Substitutions in a nanobody directed at a PepSY domain-containing protein

The target is a PepSY domain-containing protein from Alphaproteobacteria.

Target sequence, possibly a single domain of the protein: MKTPLIIATLIATFAPAAAFATDDCPSVPRDQWLSVAAITAKAEKLGYKVRKVEVDDGCLEAYATDKAGKRVEIYFHPGTGNVVKVKADD

Starting nanobody, numbered sequentially along the chain: QVKLEESGGGLVQAGGSLRLSCAASGRTDNILYMGWFRQTPGKERELVAAINVGIGKTHYADSVKGRFTISRDNAKSTVYLQMNSLKPEDTAVYYCAARLIVPRIDYWGPGTQVTVSS

Predicted structure:
Amino acid sequence: MKTPLIIATLIATFAPAAAFATDDCPSVPRDQWLSVAAITAKAEKLGYKVRKVEVDDGCLEAYATDKAGKRVEIYFHPGTGNVVKVKADD
Amino acid sequence: QVKLEESGGGLVQAGGSLRLSCAASGRTDNILYMGWFRQTPGKERELVAAINVGIGKTHYADSVKGRFTISRDNAKSTVYLQMNSLKPEDTAVYYCAARLIVPRIDYWGPGTQVTVSS
């Protein structure tokens, strides 16, 4: 008597994938950009320890560590200094 | 820490309107997103609308596009959900939620009931 092999297919149910959307960096002319020092100060006011600031994908990106020691990349709007997104830096 | 409190829920007839409010208090300069989720019994909590508080970009579930509008008071840490052309299927508990910048965690309000009768 041959038992049929039941292949359990893992159905990837989309749990609500990110609870919130992730936005892209805006297009801002370079002459309107805040300085690296200004972005560093903003990140430090939020409680991050900043290692480095770079231009990435139209944002000012701070490589930083939070109070728990977790490494993150914080993307700042280069004209206003508002946070656009935060990524884990694993 | 952030605390969220919803208001504006209640009973409304189909085709009617409600406006929900969510006031954030505490360290509100640490909020990346604010938004609204809803849940009916036996279903997962689903996103309704969200706003990026830093750049003002809005996001909506397909089921509410054109009927619901999320907005933010720039002077306050308060978001609103204007719900127009309400349908019985919009009946749910509506939760305000916020995603923080540091750490990257989510806070939830206690929820407010919205009931749309036919």

Nothing here comes from experiment: all structures and effects on binding are computational predictions.

The first step substitutes Y33→F in the nanobody's CDR1, and the variant is predicted to bind much worse. Y33 lies against target F20 and A21 and forms hydrogen bonds with the backbone of A21 and with the backbone and side chain of D23. Phenylalanine keeps the ring without the hydroxyl, and no reliable complex emerges, which suggests that this site needs a polar group. The starting design remains the parent sequence, the best so far and the basis for the next step.

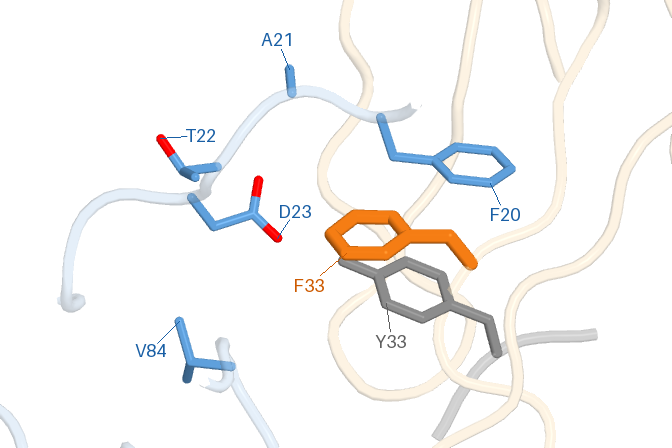
Y33→F near target F20, A21 and D23, with the old side chain gray, the new one orange and target residues blue. Dashes in these pictures mark polar contacts in a single prediction; only those that persist from model to model count as bonds in the text.

With Y33→N at the same position, the nanobody is predicted to bind better. Asparagine retains contact with target F20 but gives up the tyrosine's hydrogen bonds, while nanobody N52 gains packing against target D23. Those hydrogen bonds therefore appear dispensable, and a small polar side chain may fit more easily beside this partly acidic loop. N33 enters the parent sequence.

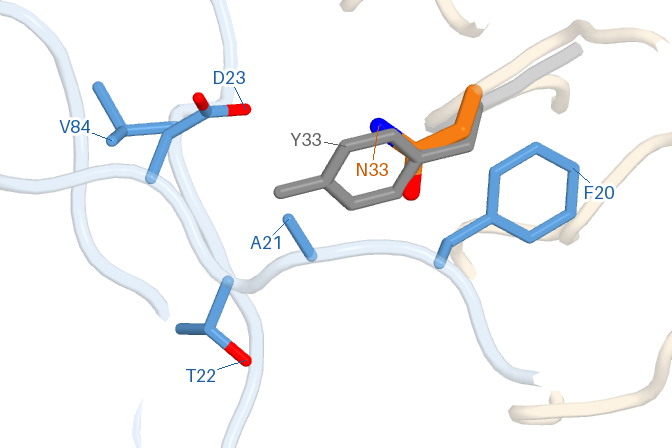
Y33→N beside target residues F20 to D23 and V84.

Next comes M34→V, also in CDR1, which is predicted to bind worse. Both methionine and valine only graze target F20, so the effect is probably indirect. Nanobody N52 gains a hydrogen bond to the backbone of target V83 but loses its packing against D23, and nanobody R104 loses its bond to the backbone of target V86. The parent sequence keeps M34.

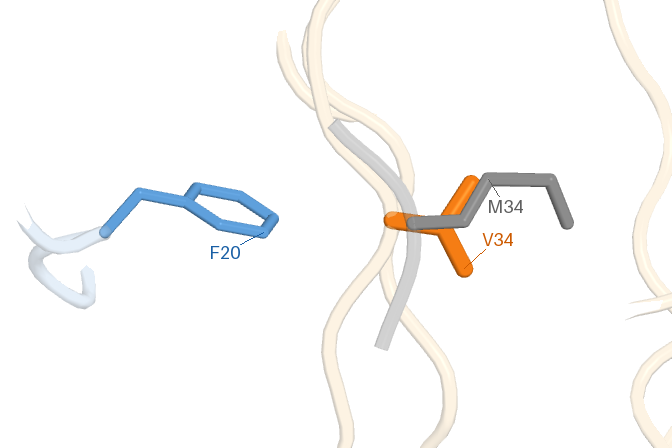
M34→V shown with target F20.

Returning to position 33, the N33→I variant is predicted to bind much worse. Asparagine touches target F20, whereas isoleucine yields no dependable binding geometry. Like phenylalanine, it has no polar group, which again suggests that a purely hydrophobic side chain is unsuitable here. N33 stays.

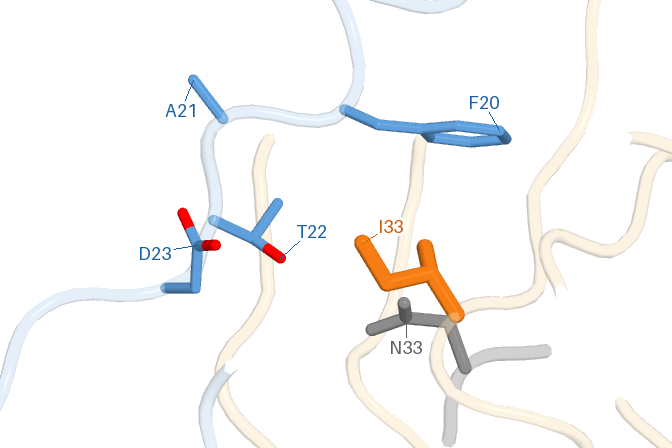
N33→I alongside target F20, A21, T22 and D23.

In CDR2, A50→I gives a nanobody predicted to bind far worse. The alanine methyl rests against target F20, a ring that nanobody N33, F37, A97 and R99 also contact. The isoleucine variant cannot be placed on the target with confidence, plausibly because its branched side chain takes up space the ring needs. The substitution is dropped.

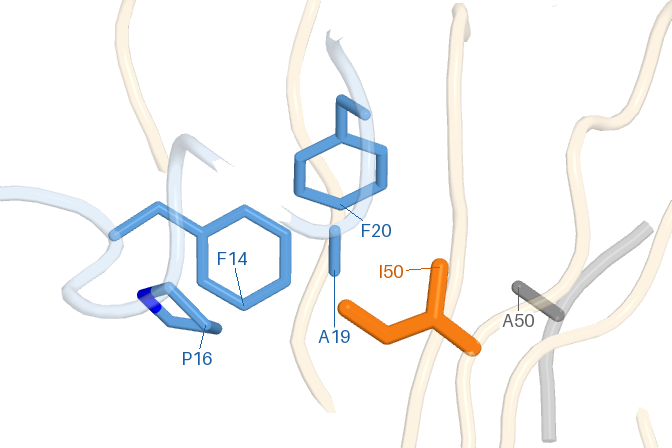
A50→I with target F14, P16, A19 and F20.

The CDR3 substitution V102→K is predicted to make binding much worse. Valine makes a compact nonpolar contact with target Y48, and the lysine variant has no well-defined bound position. A long, charged side chain is probably a poor replacement against this aromatic surface. V102 is retained.

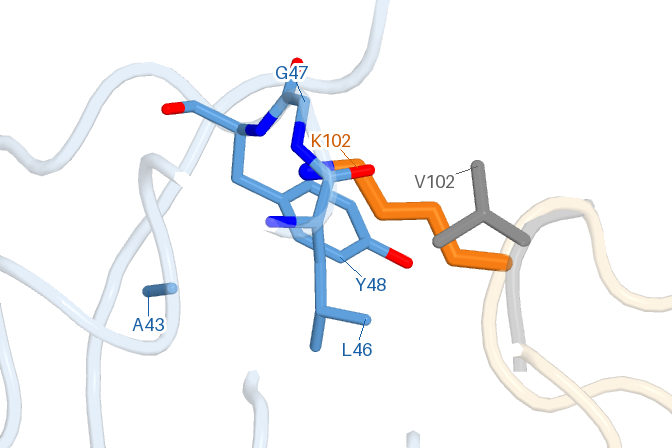
V102→K, overlaid on the earlier design's pose, near target L46 and Y48.

For L32→Y in CDR1, the prediction is much worse binding. Leucine sits against target V83 and K85, where a loop leads into a strand. No trustworthy complex is obtained with tyrosine, whose larger, rigid ring may not fit the space that leucine occupies. The parent sequence is unchanged.

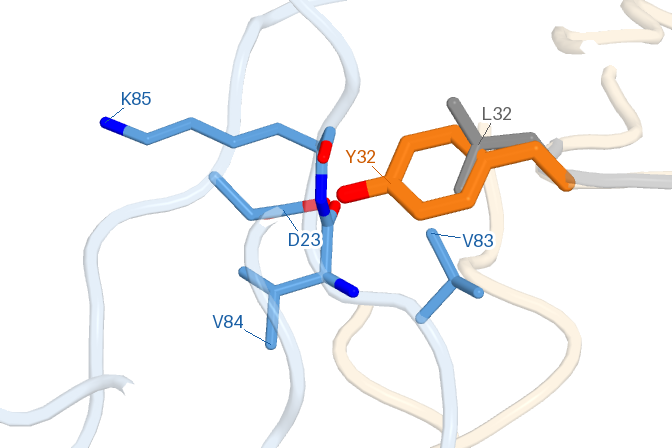
L32→Y, superimposed on the earlier design's pose, with target D23, V83, V84 and K85.

Substituting I101→F in CDR3 yields a variant predicted to bind far worse. I101 bridges target L46, in a helix, and V83, while its backbone forms a hydrogen bond with Y48. Phenylalanine is also hydrophobic, yet its binding mode is unresolved, so the site probably selects for shape as well as nonpolar character. I101 remains.

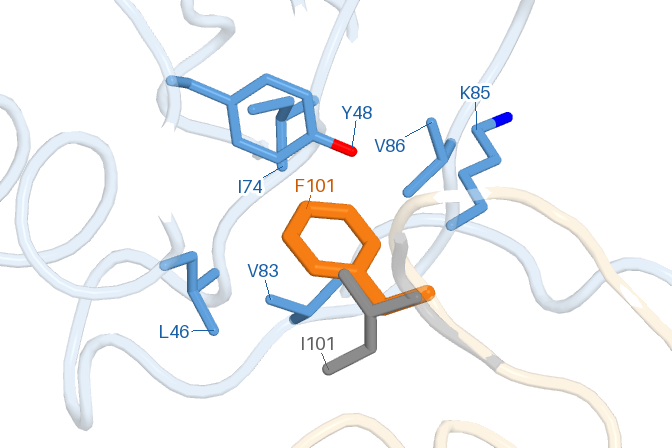
I101→F, placed on the earlier design's pose, among target L46, Y48, V83 and V86.

With G54→Q in CDR2, the nanobody is predicted to bind about as well as before. Glutamine preserves the glycine's backbone hydrogen bond to target N82, and adds both packing against target V83 and a bond to its backbone. However, nanobody N52 loses packing against target D23, and nanobody I55 loses it against target H77. These gains and losses may cancel, and G54 is kept.

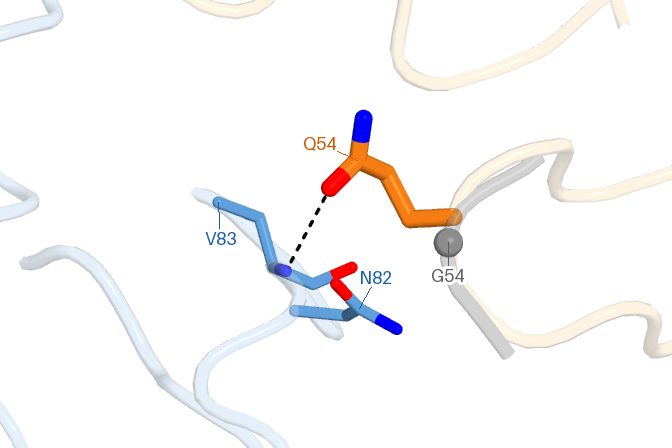
G54→Q next to target N82 and V83.

The following step, A98→Y in CDR3, is predicted to leave the nanobody binding much worse. A98 has only marginal contact with target F20, though it lies between two residues that press against that ring. The tyrosine variant gives no credible complex. The original contact says little about why, but the added bulk may disturb the base of CDR3. A98 stays.

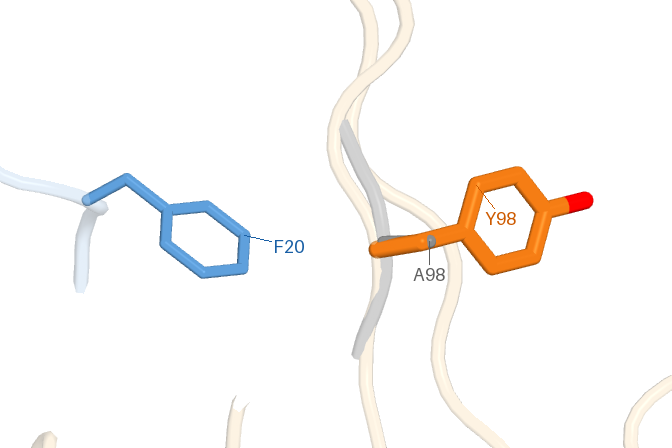
A98→Y, overlaid on the earlier design's pose, with target F20.

Further along CDR3, the R104→L variant is predicted to bind better. Arginine contacts target V86 and forms a hydrogen bond with its backbone. Leucine gives up that bond but covers more of the strand, touching V86, K87 and A88. Nanobody V102 also gains contact with target L46, although nanobody I55 loses target H77. The broader nonpolar contact probably helps, as may removing a positive charge near target K87. L104 joins N33 in the parent sequence.

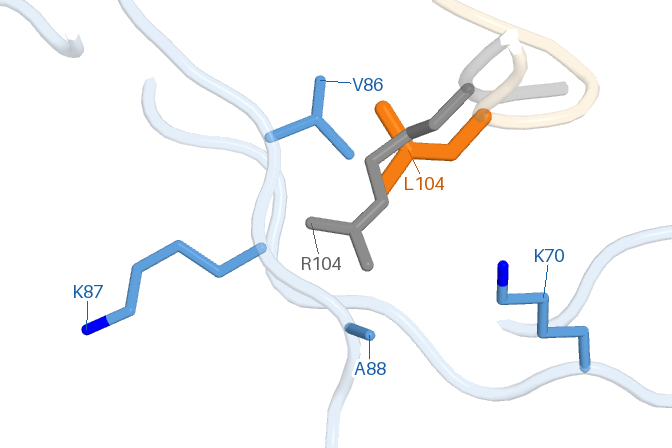
R104→L with target K70, V86, K87 and A88.

The next step combines M34→V in CDR1 with A50→S in CDR2, and the pair is predicted to bind better. Position 34 still only brushes target F20, and serine, unlike the bulkier isoleucine, is small enough to keep the alanine's contact with the ring. Nanobody L104 now also reaches target V72, while nanobody N52 loses packing against target D23. M34→V alone was unfavorable in an earlier parent sequence and A50→S is not tested alone, so the gain cannot be assigned to either. Both are carried forward.

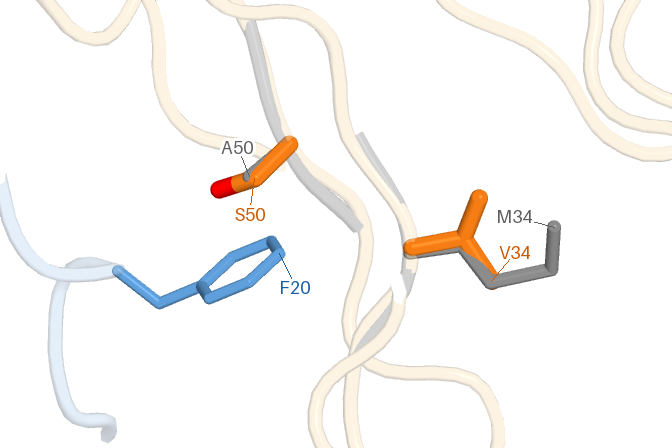
M34→V and A50→S near target F20, with the previous nanobody laid onto the new pose.

Introducing I105→K in CDR3 leaves predicted binding essentially unchanged. Neither side chain makes a persistent contact with the target, which may explain why a charge is tolerated. Neighboring nanobody D106 loses its contact with target F20, with no clear overall effect. The parent sequence keeps I105.

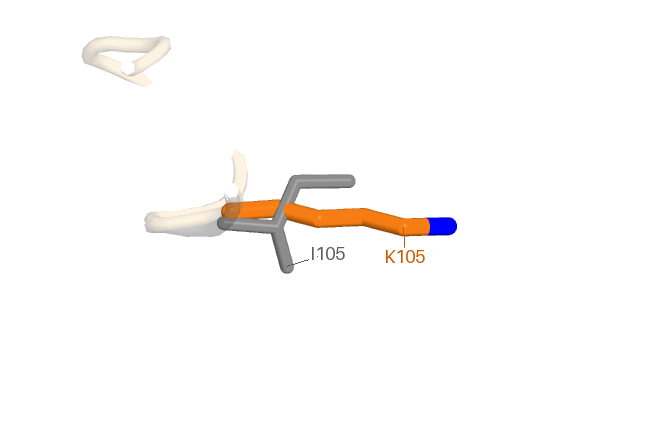
I105→K, with no target residue near enough to be drawn.

The variant carrying P103→K, in the same loop, is predicted to bind much worse. Proline lightly touches target D66, and lysine instead grazes target Y48. Although nanobody N52 regains packing against target D23, nonpolar contacts disappear between nanobody L32 and target V86, nanobody V102 and target L46, and nanobody L104 and target V72. Proline restricts the backbone, so it may hold CDR3 in a shape that presents its hydrophobic neighbors. P103 is retained.

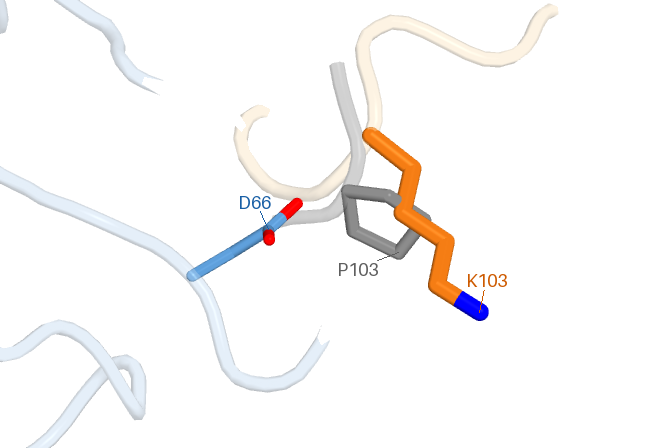
P103→K shown with target D66.

Together, N33→Y in CDR1 and G54→T in CDR2 are predicted to make binding worse. Tyrosine keeps the contact with target F20 and bonds to the backbone of V84, without recovering its original hydrogen bonds to A21 and D23. Threonine keeps the backbone bond to target N82 and adds one to the backbone of V83. Nanobody L47 gains contact with target F20 and A21, while nanobody D106 loses F20. These mostly added contacts do not explain the decline, and the two effects cannot be separated. Neither substitution is adopted.

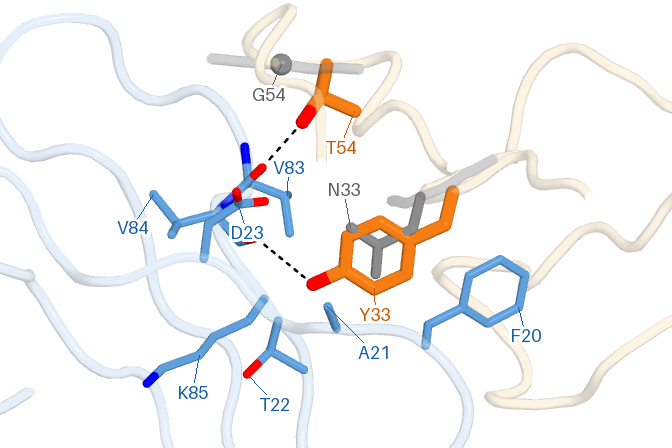
N33→Y and G54→T with target residues F20 to D23 and V83 to K85.

With D106→Q in CDR3, the nanobody is predicted to bind worse. Glutamine maintains the aspartate's contact with target F20 and adds a hydrogen bond to the backbone of A18, which nanobody W108 now also touches. Nanobody L104, however, loses target V72, and that nonpolar contact may be worth more than the additions. D106 stays.

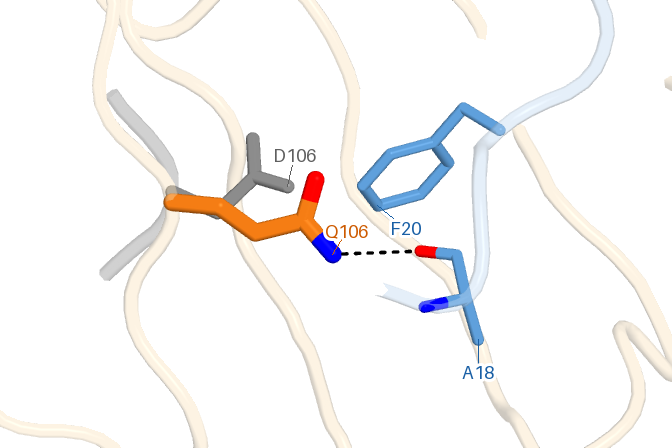
D106→Q beside target A18 and F20.

The best design overall carries Y33→N, M34→V, A50→S and R104→L. It is predicted to bind much better than the starting nanobody, and its interface is modelled with confidence.

Final sequence: QVKLEESGGGLVQAGGSLRLSCAASGRTDNILNVGWFRQTPGKERELVASINVGIGKTHYADSVKGRFTISRDNAKSTVYLQMNSLKPEDTAVYYCAARLIVPLIDYWGPGTQVTVSS

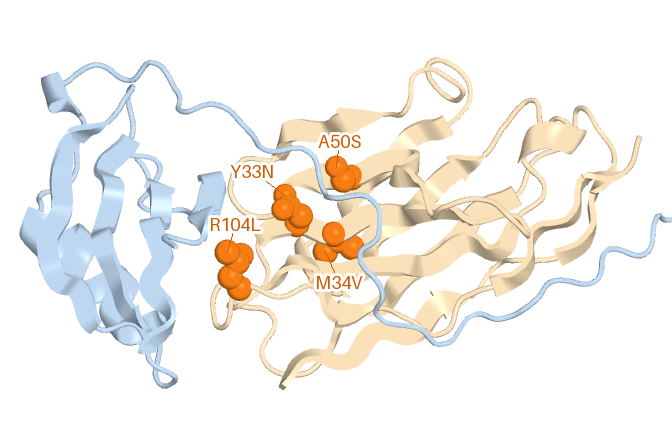
The final complex, with the target pale blue, the nanobody pale orange and side chains that differ from the start as orange spheres.

The predictions favor a binder that surrounds target F20 without crowding it, using nanobody positions 33, 37, 50, 97, 99 and 106. Position 33 does best with the small, polar asparagine, and position 50 with a small residue, serine in combination with V34. On the target surface formed by L46, Y48, V72, V83 and the K85 to A88 strand, they favor aliphatic side chains at nanobody positions 32, 101, 102 and 104, probably supported by P103. Hydrogen bonds from nanobody N52 and H59 to target D23, and from the backbone of nanobody G54 to target N82, complete the main polar contacts.

The predictions disfavor purely hydrophobic residues at nanobody position 33, added bulk at 50 and 98, aromatic rings at 32 and 101, and lysine at 102 or 103. Extra hydrogen bonds at positions 54 and 106 bring no predicted gain in the variants tried, so preserving the close nonpolar fit appears to matter more.